Client: The target is L-rhamnose mutarotase from Bacteria, and the binder is an antibody Fv.
Target sequence: MKRKASIMFVHQDKYEEYKQRHDDIWPEMAEALKAHGAHHYSIFLDEETGRLFAYLEIEDEEKWRKMADTEVCQRWWKSMAPLMKTNSDFSPVAIDLKEVFYLD
Starting VH and VL: VH: QVQLQQPGTDLVKPGASVKLSCKASGYGVGLYPMHWVKQRPGQGLEWIGNIDMEDGETNQNEKFKNKATLTVDKSSSTAYMHLSSLTSEDSAVYYCAIHRPLNSYWGQGTTLTVSS VL: DIVMTQSQKFMSTSVGDRVSVTCKASQNIINSVAWYQQKPGQSPKALIYSASKRASGVPDRFTGSGSGTDFTLTISDVQSEDLTEYFCEQNLGQPLTFGGGTKLEIK

Predicted structure:
Amino acid sequence: MKRKASIMFVHQDKYEEYKQRHDDIWPEMAEALKAHGAHHYSIFLDEETGRLFAYLEIEDEEKWRKMADTEVCQRWWKSMAPLMKTNSDFSPVAIDLKEVFYLD
Amino acid sequence: QVQLQQPGTDLVKPGASVKLSCKASGYGVGLYPMHWVKQRPGQGLEWIGNIDMEDGETNQNEKFKNKATLTVDKSSSTAYMHLSSLTSEDSAVYYCAIHRPLNSYWGQGTTLTVSS
Amino acid sequence: DIVMTQSQKFMSTSVGDRVSVTCKASQNIINSVAWYQQKPGQSPKALIYSASKRASGVPDRFTGSGSGTDFTLTISDVQSEDLTEYFCEQNLGQPLTFGGGTKLEIK
């Protein structure tokens, strides 16, 4: 499995709603994430800055890339767009992070 | 794959109005906003606005708020742009586009000529 | 409005060379930049999104880099079909805005 990490940006007045919506994640969204090979998916919030630190493990990069183009993912992104910085297709603005340490 | 069909040309008189169309086909085209872009000959690209293909909600460049009106026919997956009070400044190629996460899809453009 | 500036309208290059097209944003746009290629009489074709990610079907010789305000499209091993126009677009803020374009010409 490959480890992936990124930074996303939630608006400072939307922290509680962001968490609530993930607590109530759509069953179809959770199923799609797993079907596209996602494991150990965690999102951490730095409340001082509004940065979200996402971590997950993926089975295969090509399989994972297709998640973004699914109907459920697009509807999820559109529903989340008012809470965070997004691109014109509603995808989250995201900065990929480089792995600099791993301890097995 | 995604295809966007636009009429190739339209010739209109100053002061008239025109309704440009963009028919979307392919998997999931209704999930993404349809964007409209203007390009005058030898000049850059200008974003006019976009429209939600399901509910018709729009975001529009303030520059075009009194020039362009965006609509959609959900049943035919066709977006429309109505341009009013045409002048020679409106002569341009008008593109529709859908931006998906892994690629962008553009129509071939409609060349609008405003001439007496 | 966020202004996207491509300072060179024309650049001369040769087949086989490496060339870099630059784009500067008037404010920090993180990585929300796309690069497009446009051949005469054709619609734009996406090359790069999110500053550095290649669109599907785009050859490896096209790479994007930069963040914040300064962005670069690099073409390695230039081919004859690459001698056309390139422009950047920001998609962080509305209205979406485009650079003025850079035309690559044979030296």
All structures and binding effects here are computed, read from a structure prediction model's scoring of the interface, and none is measured. H: and L: mark binder residues, counted sequentially along each chain; residues without a prefix belong to the target. The first mutant pairs L:S50T in CDR-L2 with L:L96T in CDR-L3. What happens?

Consultant: In the baseline, L:Ser50 grazes Asn87 and L:Leu96 grazes Ser88. The mutant is predicted to bind more weakly, so the baseline stays. Neither threonine keeps a steady contact, and H:Leu31 stops packing on Arg75. Threonine is smaller than leucine, which may be why Ser88 is lost, but the two swaps can't be separated.

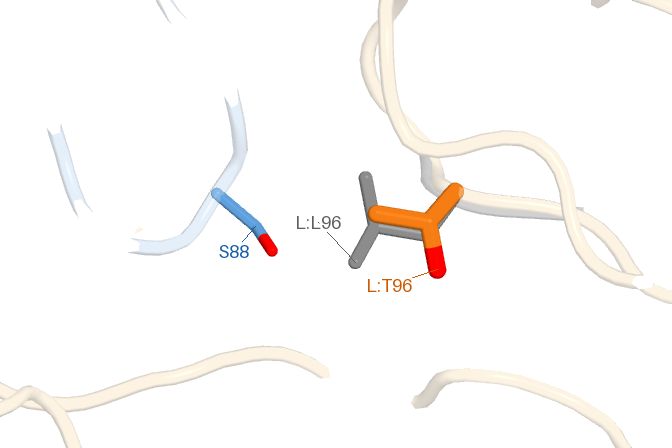
Close-up of L:L96T beside target Ser88, with the old side chain in gray, the new one in orange and the target in blue. The close-ups each come from a single predicted structure, whose polar contacts are dashed; the text follows the consensus of the predictions, so the two can differ.

Client: Next, H:L102K in CDR-H3 comes with L:S32Q in CDR-L1.

Consultant: H:Leu102 packs on Arg65, and L:Ser32 hydrogen-bonds to Asn87. Predicted binding is greatly reduced, and the baseline stays. The model can't place this mutant reliably, so its new contacts are unreadable. One plausible factor is charge: H:Lys102 puts a second positive group near Arg65. L:S32Q may be equally to blame.

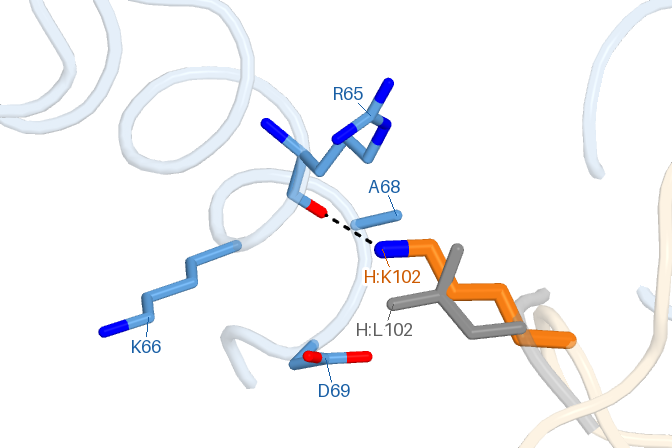
Close-up of H:L102K with target residues Arg65, Lys66, Ala68 and Asp69.

Client: Now H:P33L in CDR-H1, together with L:N91S in CDR-L3.

Consultant: H:Pro33 packs on Phe90, while L:Asn91 grazes Thr86, Asn87 and Ser88. This mutant is predicted to bind more tightly and becomes the baseline. H:Leu33 still packs on Phe90, and L:Ser91 still brushes Thr86 and Ser88. Leucine may offer the aromatic ring a better greasy surface, but the contacts hardly change and the gain belongs to the pair.

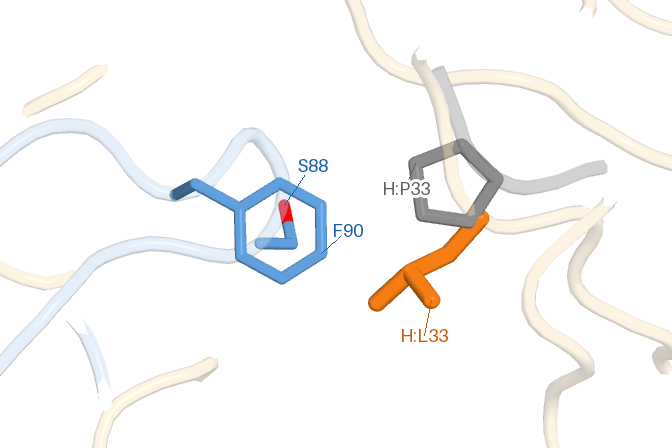
Close-up of H:P33L with target residues Ser88 and Phe90.

Client: What about H:Y32Q in CDR-H1 with H:R100V in CDR-H3? Both old residues reach Asp69.

Consultant: Yes, H:Tyr32 by a hydrogen bond, while also packing on Gln74, and H:Arg100 by a salt bridge. Even so, predicted binding is about unchanged, and the baseline stays. H:Gln32 only grazes Gln74 and H:Val100 only grazes Asp89. L:Lys53 also loses its salt bridge with Asp96. In return, the backbone of H:Leu31 hydrogen-bonds to Lys78 and H:His99 packs on Ser88. These gains may offset the losses.

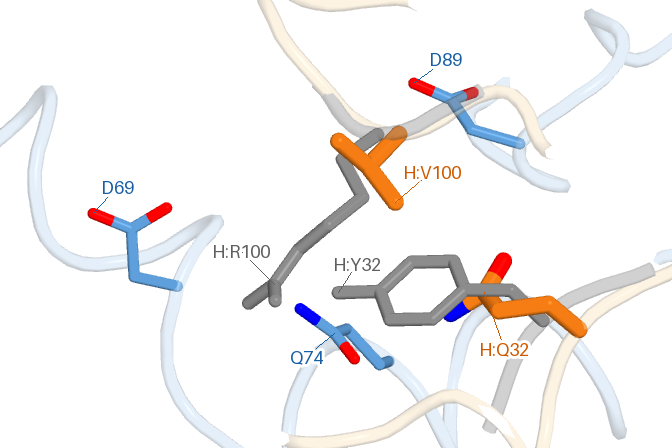
Close-up of H:Y32Q and H:R100V with target residues Asp69, Gln74 and Asp89.

Client: Then H:P101R in CDR-H3, with L:S32N in CDR-L1.

Consultant: H:Pro101 packs on Ala68 and Asp89; L:Ser32 now grazes Asn87 and Val93. The mutant is expected to be a far weaker binder, so the baseline is kept. No trustworthy placement emerges, so there are no new contacts to read. A long, charged arginine may suit the small, nonpolar Ala68 poorly, though L:S32N could also be the cause.

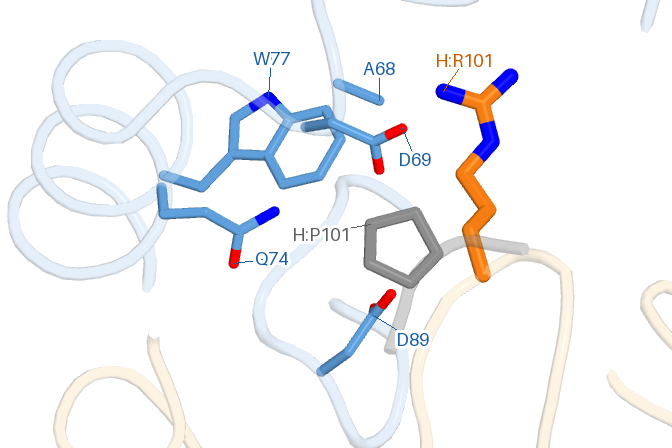
Close-up of H:P101R with target residues Ala68, Asp69, Gln74, Trp77 and Asp89.

Client: A gentler-looking pair: H:L102I in CDR-H3 and L:S32G in CDR-L1.

Consultant: H:Leu102 grazes Arg65, and L:Ser32 lightly touches Asn87 and Val93. The modelled interaction gets much weaker, and the baseline stands. H:Ile102 grazes Arg65 just as before, L:Gly32 touches nothing steadily, and H:Tyr32 loses its hydrogen bond to Asp69. These small changes don't explain so large a drop, since losing that same bond costs little in the H:Y32Q, H:R100V mutant.

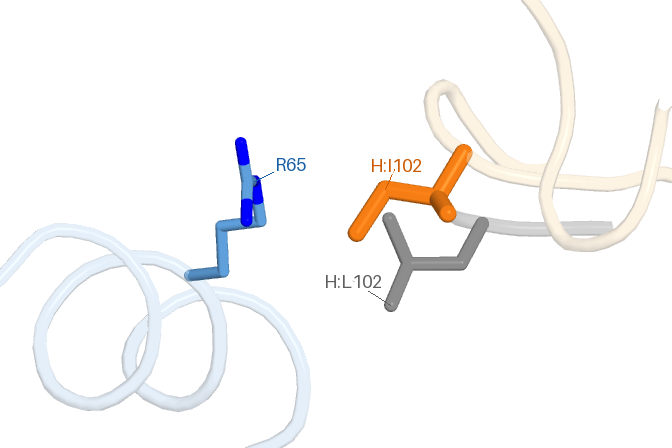
Close-up of H:L102I with target residue Arg65.

Client: H:L33I in CDR-H1 and L:N31D in CDR-L1?

Consultant: H:Leu33 packs on Phe90, and the side chain of L:Asn31 hydrogen-bonds to the backbone of Ala94. Together the swaps are expected to hurt badly, and the baseline stays. The model finds no dependable arrangement. L:Asp31 replaces a neutral amide with a negative charge, which may disturb the bond to Ala94, but H:L33I can't be cleared.

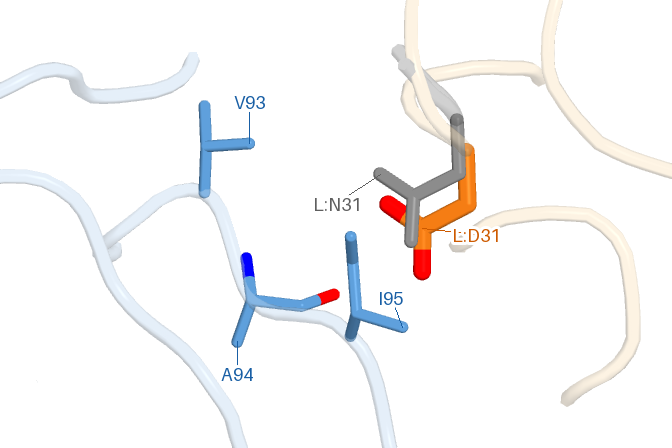
Close-up of L:N31D with target residues Val93, Ala94 and Ile95.

Client: Now H:Y32R in CDR-H1 with L:K53M in CDR-L2.

Consultant: H:Tyr32 hydrogen-bonds to Asp69 and packs on Gln74; L:Lys53 forms a salt bridge with Asp96. Predicted binding is far weaker, and the baseline remains. Yet H:Arg32 makes a salt bridge with Asp69 and both bonds to and packs on Gln74, while H:Tyr27 gains a hydrogen bond to the backbone of Glu71. L:Met53 touches nothing steadily. The lost Asp96 bridge is one candidate, but the H:Y32Q, H:R100V mutant loses it too without a clear penalty, so the contacts leave this result unexplained.

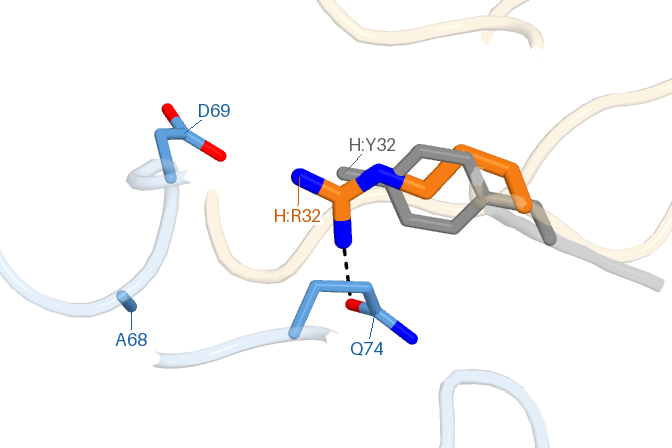
Close-up of H:Y32R with target residues Ala68, Asp69 and Gln74.

Client: Two swaps within CDR-H1: H:L31R and H:L33M.

Consultant: H:Leu31 packs on Glu71, Gln74 and Arg75, and H:Leu33 on Phe90. This mutant is predicted to bind much more weakly; the baseline is unchanged. H:Arg31 merely skims its three old partners, while H:Met33 still packs on Phe90. H:Tyr32 loses Asp69, and H:Glu54 loses a salt bridge with Lys78. A likely reason is repulsion between H:Arg31 and the positive Arg75 and Lys78, though H:L33M comes along with it.

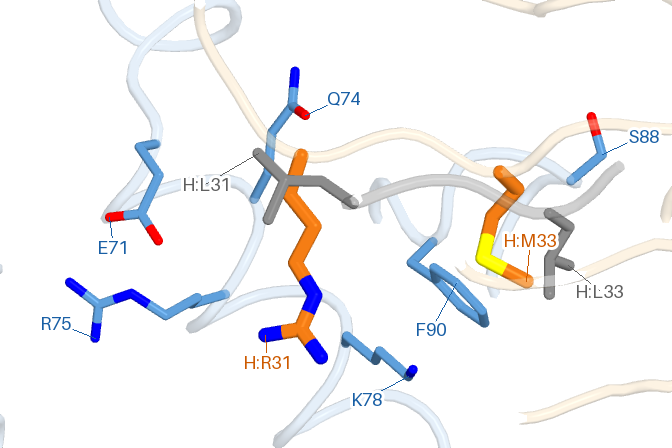
Close-up of H:L31R and H:L33M with target residues Glu71, Gln74, Arg75, Lys78, Ser88 and Phe90.

Client: Same two positions, now H:L31I and H:L33P.

Consultant: The old contacts are those just described. This time predicted binding stays about level, and the baseline is kept. H:Ile31 packs on Gln74 and Arg75, and its backbone hydrogen-bonds to Lys78. H:Pro33 packs on Phe90, H:Tyr32 on Asp89 and Phe90, and H:His99 on Ser88. Salt bridges from H:Arg100 to Asp69 and L:Lys53 to Asp96 disappear, as does the H:Tyr32 bond to Asp69. Keeping both side chains nonpolar probably helps preserve the fit.

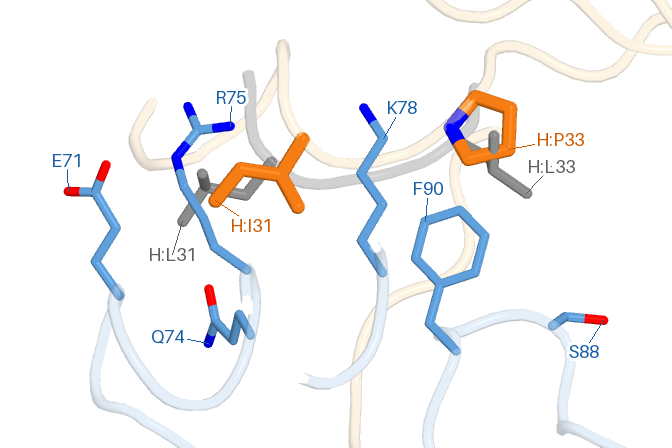
Close-up of H:L31I and H:L33P with target residues Glu71, Gln74, Arg75, Lys78, Ser88 and Phe90.

Client: H:G28L in CDR-H1 and H:L102R in CDR-H3?

Consultant: H:Gly28 has no steady contact and H:Leu102 grazes Arg65. The mutant is expected to be a stronger binder and becomes the baseline. H:Leu28 packs on Glu71. H:Arg102 forms a salt bridge with Asp69, despite lying close to the like-charged Arg65. H:Tyr27 bonds to the backbone of Glu71, and H:Leu31 shifts from Glu71 to Lys78, packing there and adding a backbone hydrogen bond. H:Tyr32 and H:Arg100 let go of Asp69. The new leucine contact and the new charge pair may both contribute; neither is isolated.

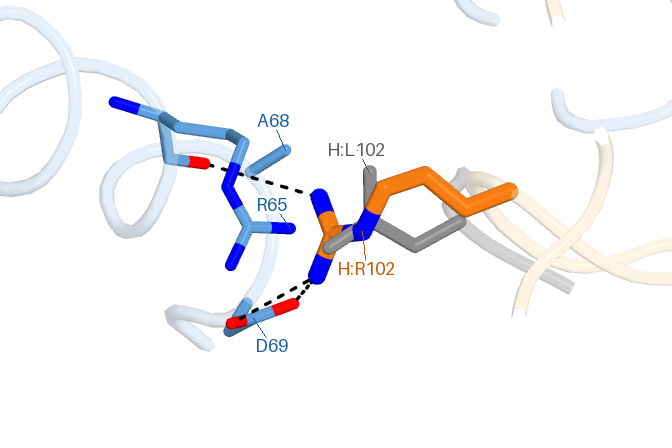
Close-up of H:L102R with target residues Arg65, Ala68 and Asp69.

Client: What if H:R102I replaces that arginine, alongside L:L96Y in CDR-L3?

Consultant: H:Arg102 holds the Asp69 salt bridge beside Arg65, and L:Leu96 grazes Ser88. Predicted binding is reduced, so the baseline stays. H:Ile102 packs on Arg65 and L:Tyr96 on Ser88. H:Arg100 recovers its salt bridge with Asp69, H:Leu31 returns to Glu71 and H:Pro101 packs on Ala68. But H:Tyr27 loses its bond to Glu71, and H:Leu31 loses both Lys78 contacts. Those losses may outweigh the gains, though the picture is mixed.

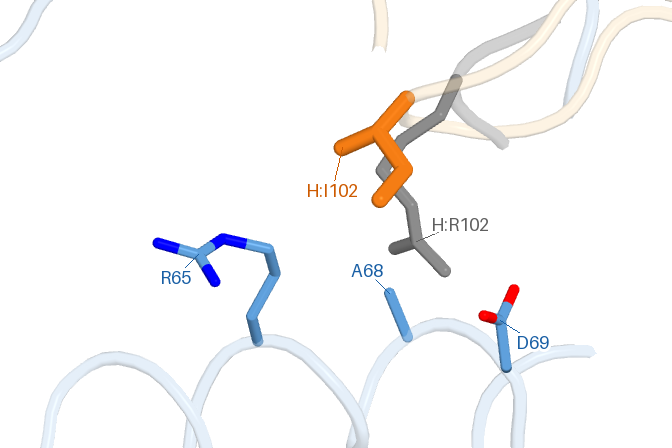
Close-up of H:R102I with target residues Arg65, Ala68 and Asp69.

Client: H:R100V in CDR-H3 again, this time with L:S32V in CDR-L1.

Consultant: H:Arg100 now only grazes Gln74 and Asp89, and L:Ser32 grazes Asn87 and Val93. The modelled interaction gets stronger, and this mutant is the new baseline. H:Val100 still brushes Asp89, while L:Val32 packs on Val93. L:Ser91 gains a hydrogen bond to Ser88. H:Pro101 moves from Asp89 to Gln74, where H:Tyr32 no longer packs. Nonpolar valine against Val93 is a sensible contributor, though the swaps are tested together.

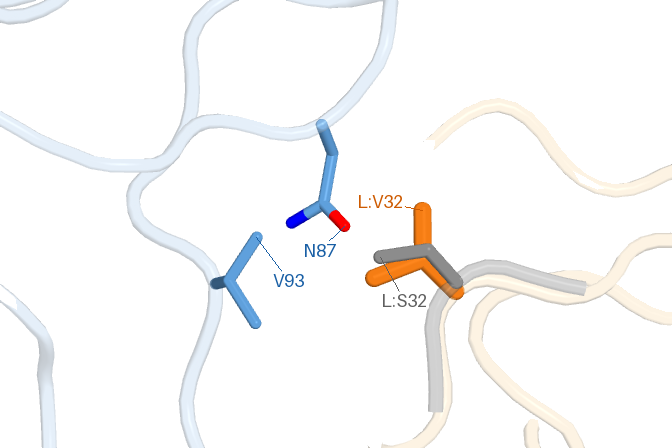
Close-up of L:S32V with target residues Asn87 and Val93.

Client: Does H:Y32N in CDR-H1, with L:V32S reversing the last light-chain swap, change anything?

Consultant: H:Tyr32 hydrogen-bonds to Gln74 and packs on Asp89 and Phe90; L:Val32 packs on Val93. Predicted binding is roughly unchanged, and the baseline stays. H:Asn32 touches nothing steadily, and L:Ser32 grazes Asn87 and Val93. H:Leu28 and H:Leu31 stop packing on Gln74, and H:Leu31 leaves Lys78. H:Pro101 reaches Ala68 and L:Lys53 regains its Asp96 salt bridge, which may compensate. Neither H:Tyr32 nor L:Val32 looks indispensable.

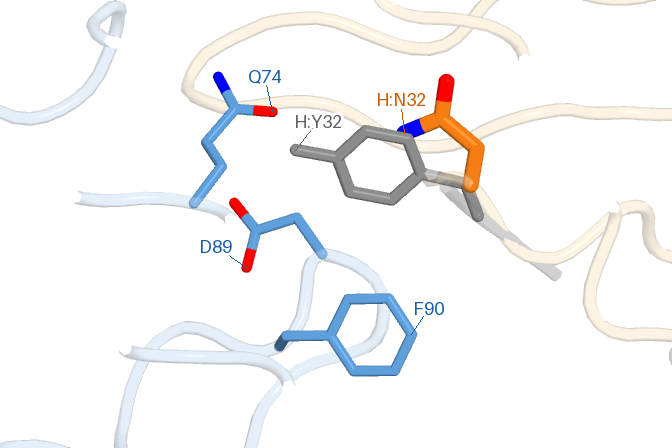
Close-up of H:Y32N with target residues Gln74, Asp89 and Phe90.

Client: H:R102G in CDR-H3 with L:S91G in CDR-L3? That removes two side chains.

Consultant: H:Arg102 packs on Arg65, hydrogen-bonds to its backbone and forms a salt bridge with Asp69; L:Ser91 hydrogen-bonds to Ser88. Still, predicted binding holds about steady, and the baseline is kept. H:Gly102 grazes Asp89, L:Gly91 touches nothing steadily, and H:Pro101 packs on Trp77 and Asp89. Perhaps the arginine's attraction to Asp69 is partly cancelled by its closeness to Arg65.

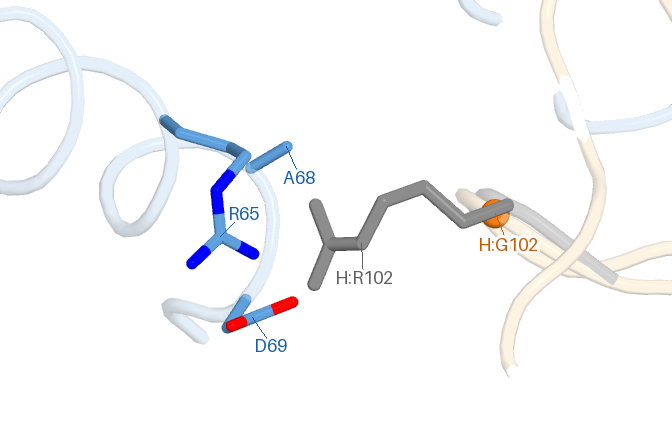
Close-up of H:R102G with target residues Arg65, Ala68 and Asp69.

Client: And H:Y32Q in CDR-H1 with the same L:S91G?

Consultant: H:Tyr32 bonds to Gln74 and packs on Asp89 and Phe90; L:Ser91 bonds to Ser88. The mutant is predicted to bind about as well as the baseline, which stays. H:Gln32 keeps the Gln74 hydrogen bond but not the packing, and L:Gly91 grazes Thr86. H:Leu28 and H:Leu31 leave Gln74, and H:Leu31 leaves Lys78. H:Pro101 gains Ala68 and Asp89, and L:Lys53 regains Asp96. Glutamine's polar side chain probably suffices for Gln74.

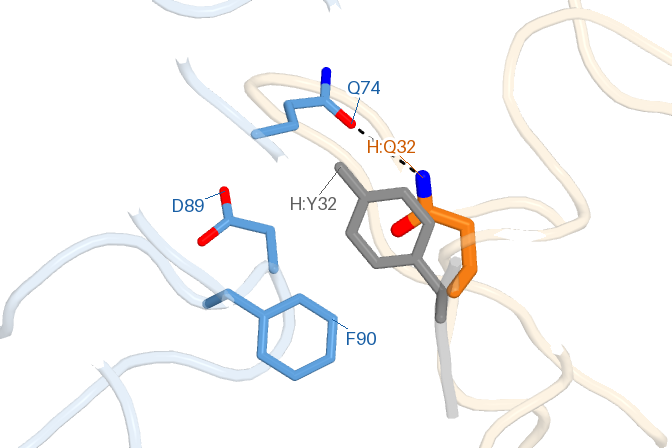
Close-up of H:Y32Q with target residues Gln74, Asp89 and Phe90.

Client: Neighbors in CDR-H3: H:P101R and H:R102Q.

Consultant: H:Pro101 packs on Gln74, and H:Arg102 has the Arg65 and Asp69 contacts already described. The pair is expected to hurt, and the baseline stays. H:Arg101 takes over the Asp69 salt bridge and packs on Asp69 and Gln74; H:Gln102 makes a backbone hydrogen bond to Asp89. H:Tyr32 packs on Gln74 and L:Lys53 regains Asp96. However, H:Tyr27 loses its bond to the backbone of Asp69, and H:Leu31 loses Gln74 and Lys78. Moving the positive charge one residue along may disturb the neighboring fit.

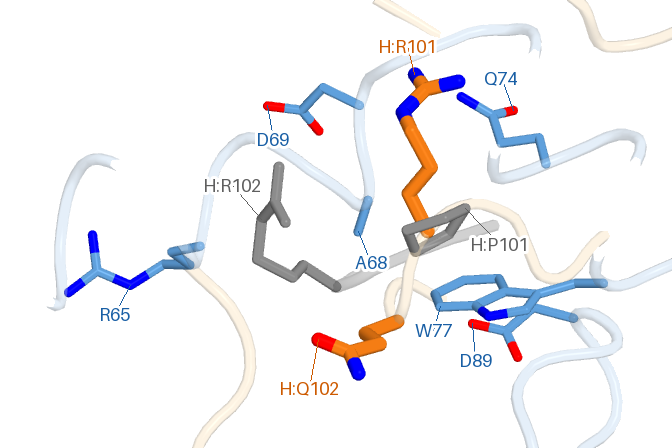
Close-up of H:P101R and H:R102Q with target residues Arg65, Ala68, Asp69, Gln74, Trp77 and Asp89.

Client: H:Y32H in CDR-H1 with H:S104A in CDR-H3?

Consultant: H:Tyr32 has its Gln74, Asp89 and Phe90 contacts; H:Ser104 touches nothing steadily. Predicted binding barely moves, and the baseline stays. H:His32 keeps the Gln74 bond and packs on Asp89, but not on Phe90; H:Ala104 also makes no contact. H:Leu31 leaves Gln74 and Lys78, while H:Pro101 gains Ala68 and L:Lys53 gains Asp96. Histidine, also polar and aromatic, seems an adequate stand-in.

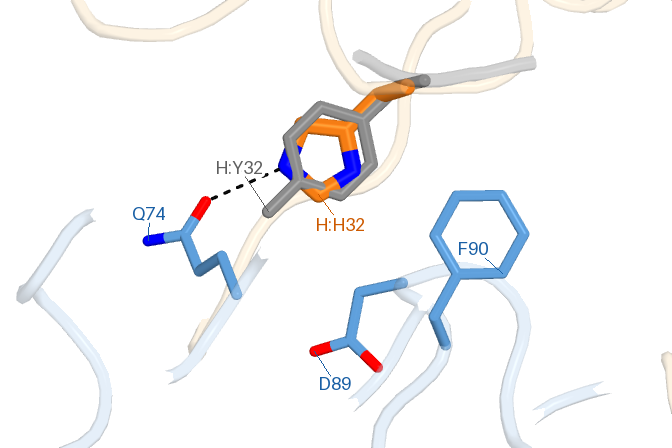
Close-up of H:Y32H with target residues Gln74, Asp89 and Phe90.

Client: Which design is best overall, then?

Consultant: The mutant that brings in H:R100V and L:S32V, on top of H:P33L, L:N91S, H:G28L and H:L102R. It is predicted to bind far more tightly than the start.
Final VH and VL: VH: QVQLQQPGTDLVKPGASVKLSCKASGYLVGLYLMHWVKQRPGQGLEWIGNIDMEDGETNQNEKFKNKATLTVDKSSSTAYMHLSSLTSEDSAVYYCAIHVPRNSYWGQGTTLTVSS VL: DIVMTQSQKFMSTSVGDRVSVTCKASQNIINVVAWYQQKPGQSPKALIYSASKRASGVPDRFTGSGSGTDFTLTISDVQSEDLTEYFCEQSLGQPLTFGGGTKLEIK

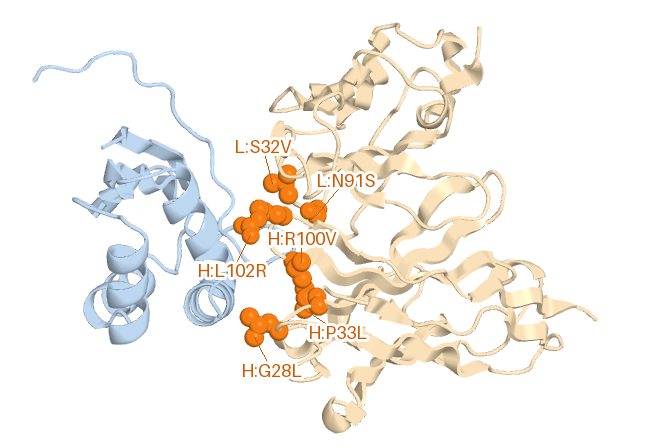
The whole final complex, with the target in pale blue, the binder in pale orange and the side chains that differ from the start as orange spheres.

Client: So what does this target want from a binder?

Consultant: The predictions favor a nonpolar CDR-H1 surface. At H:31, leucine or isoleucine suits the stretch from Gln74 to Lys78, and arginine is best avoided. H:Leu28 is a promising addition. At H:33, leucine and proline both serve against Phe90; isoleucine and methionine appear only in failing pairs, so their own effect is unknown. H:32 is forgiving: glutamine, asparagine and histidine all hold level, and arginine fails only alongside L:K53M.

In CDR-H2, the acids H:Asp52 and H:Glu54 form salt bridges with Lys78 and Arg75, so they are sensible to keep, though neither is varied here. In CDR-H3, proline at H:101 is the safer choice, as both arginine pairs do worse. H:Arg102 can pair with Asp69, but glycine holds level in its pair, so arginine isn't essential. H:100 tolerates valine.

On the light chain, L:Ile30 packs on Phe9, Val93 and Ile95, and L:Asn31 bonds to the backbone of Ala94; keeping both is prudent. At L:32, valine or serine looks suitable, while glutamine, asparagine and glycine all appear in sharply weaker pairs. L:91 accepts serine or glycine, and L:Leu96 is worth leaving alone. Above all, the predictions favor matching greasy side chains to Phe90 and Val93 and acids to Arg75 and Lys78, and keeping added positive charge away from those two basic residues.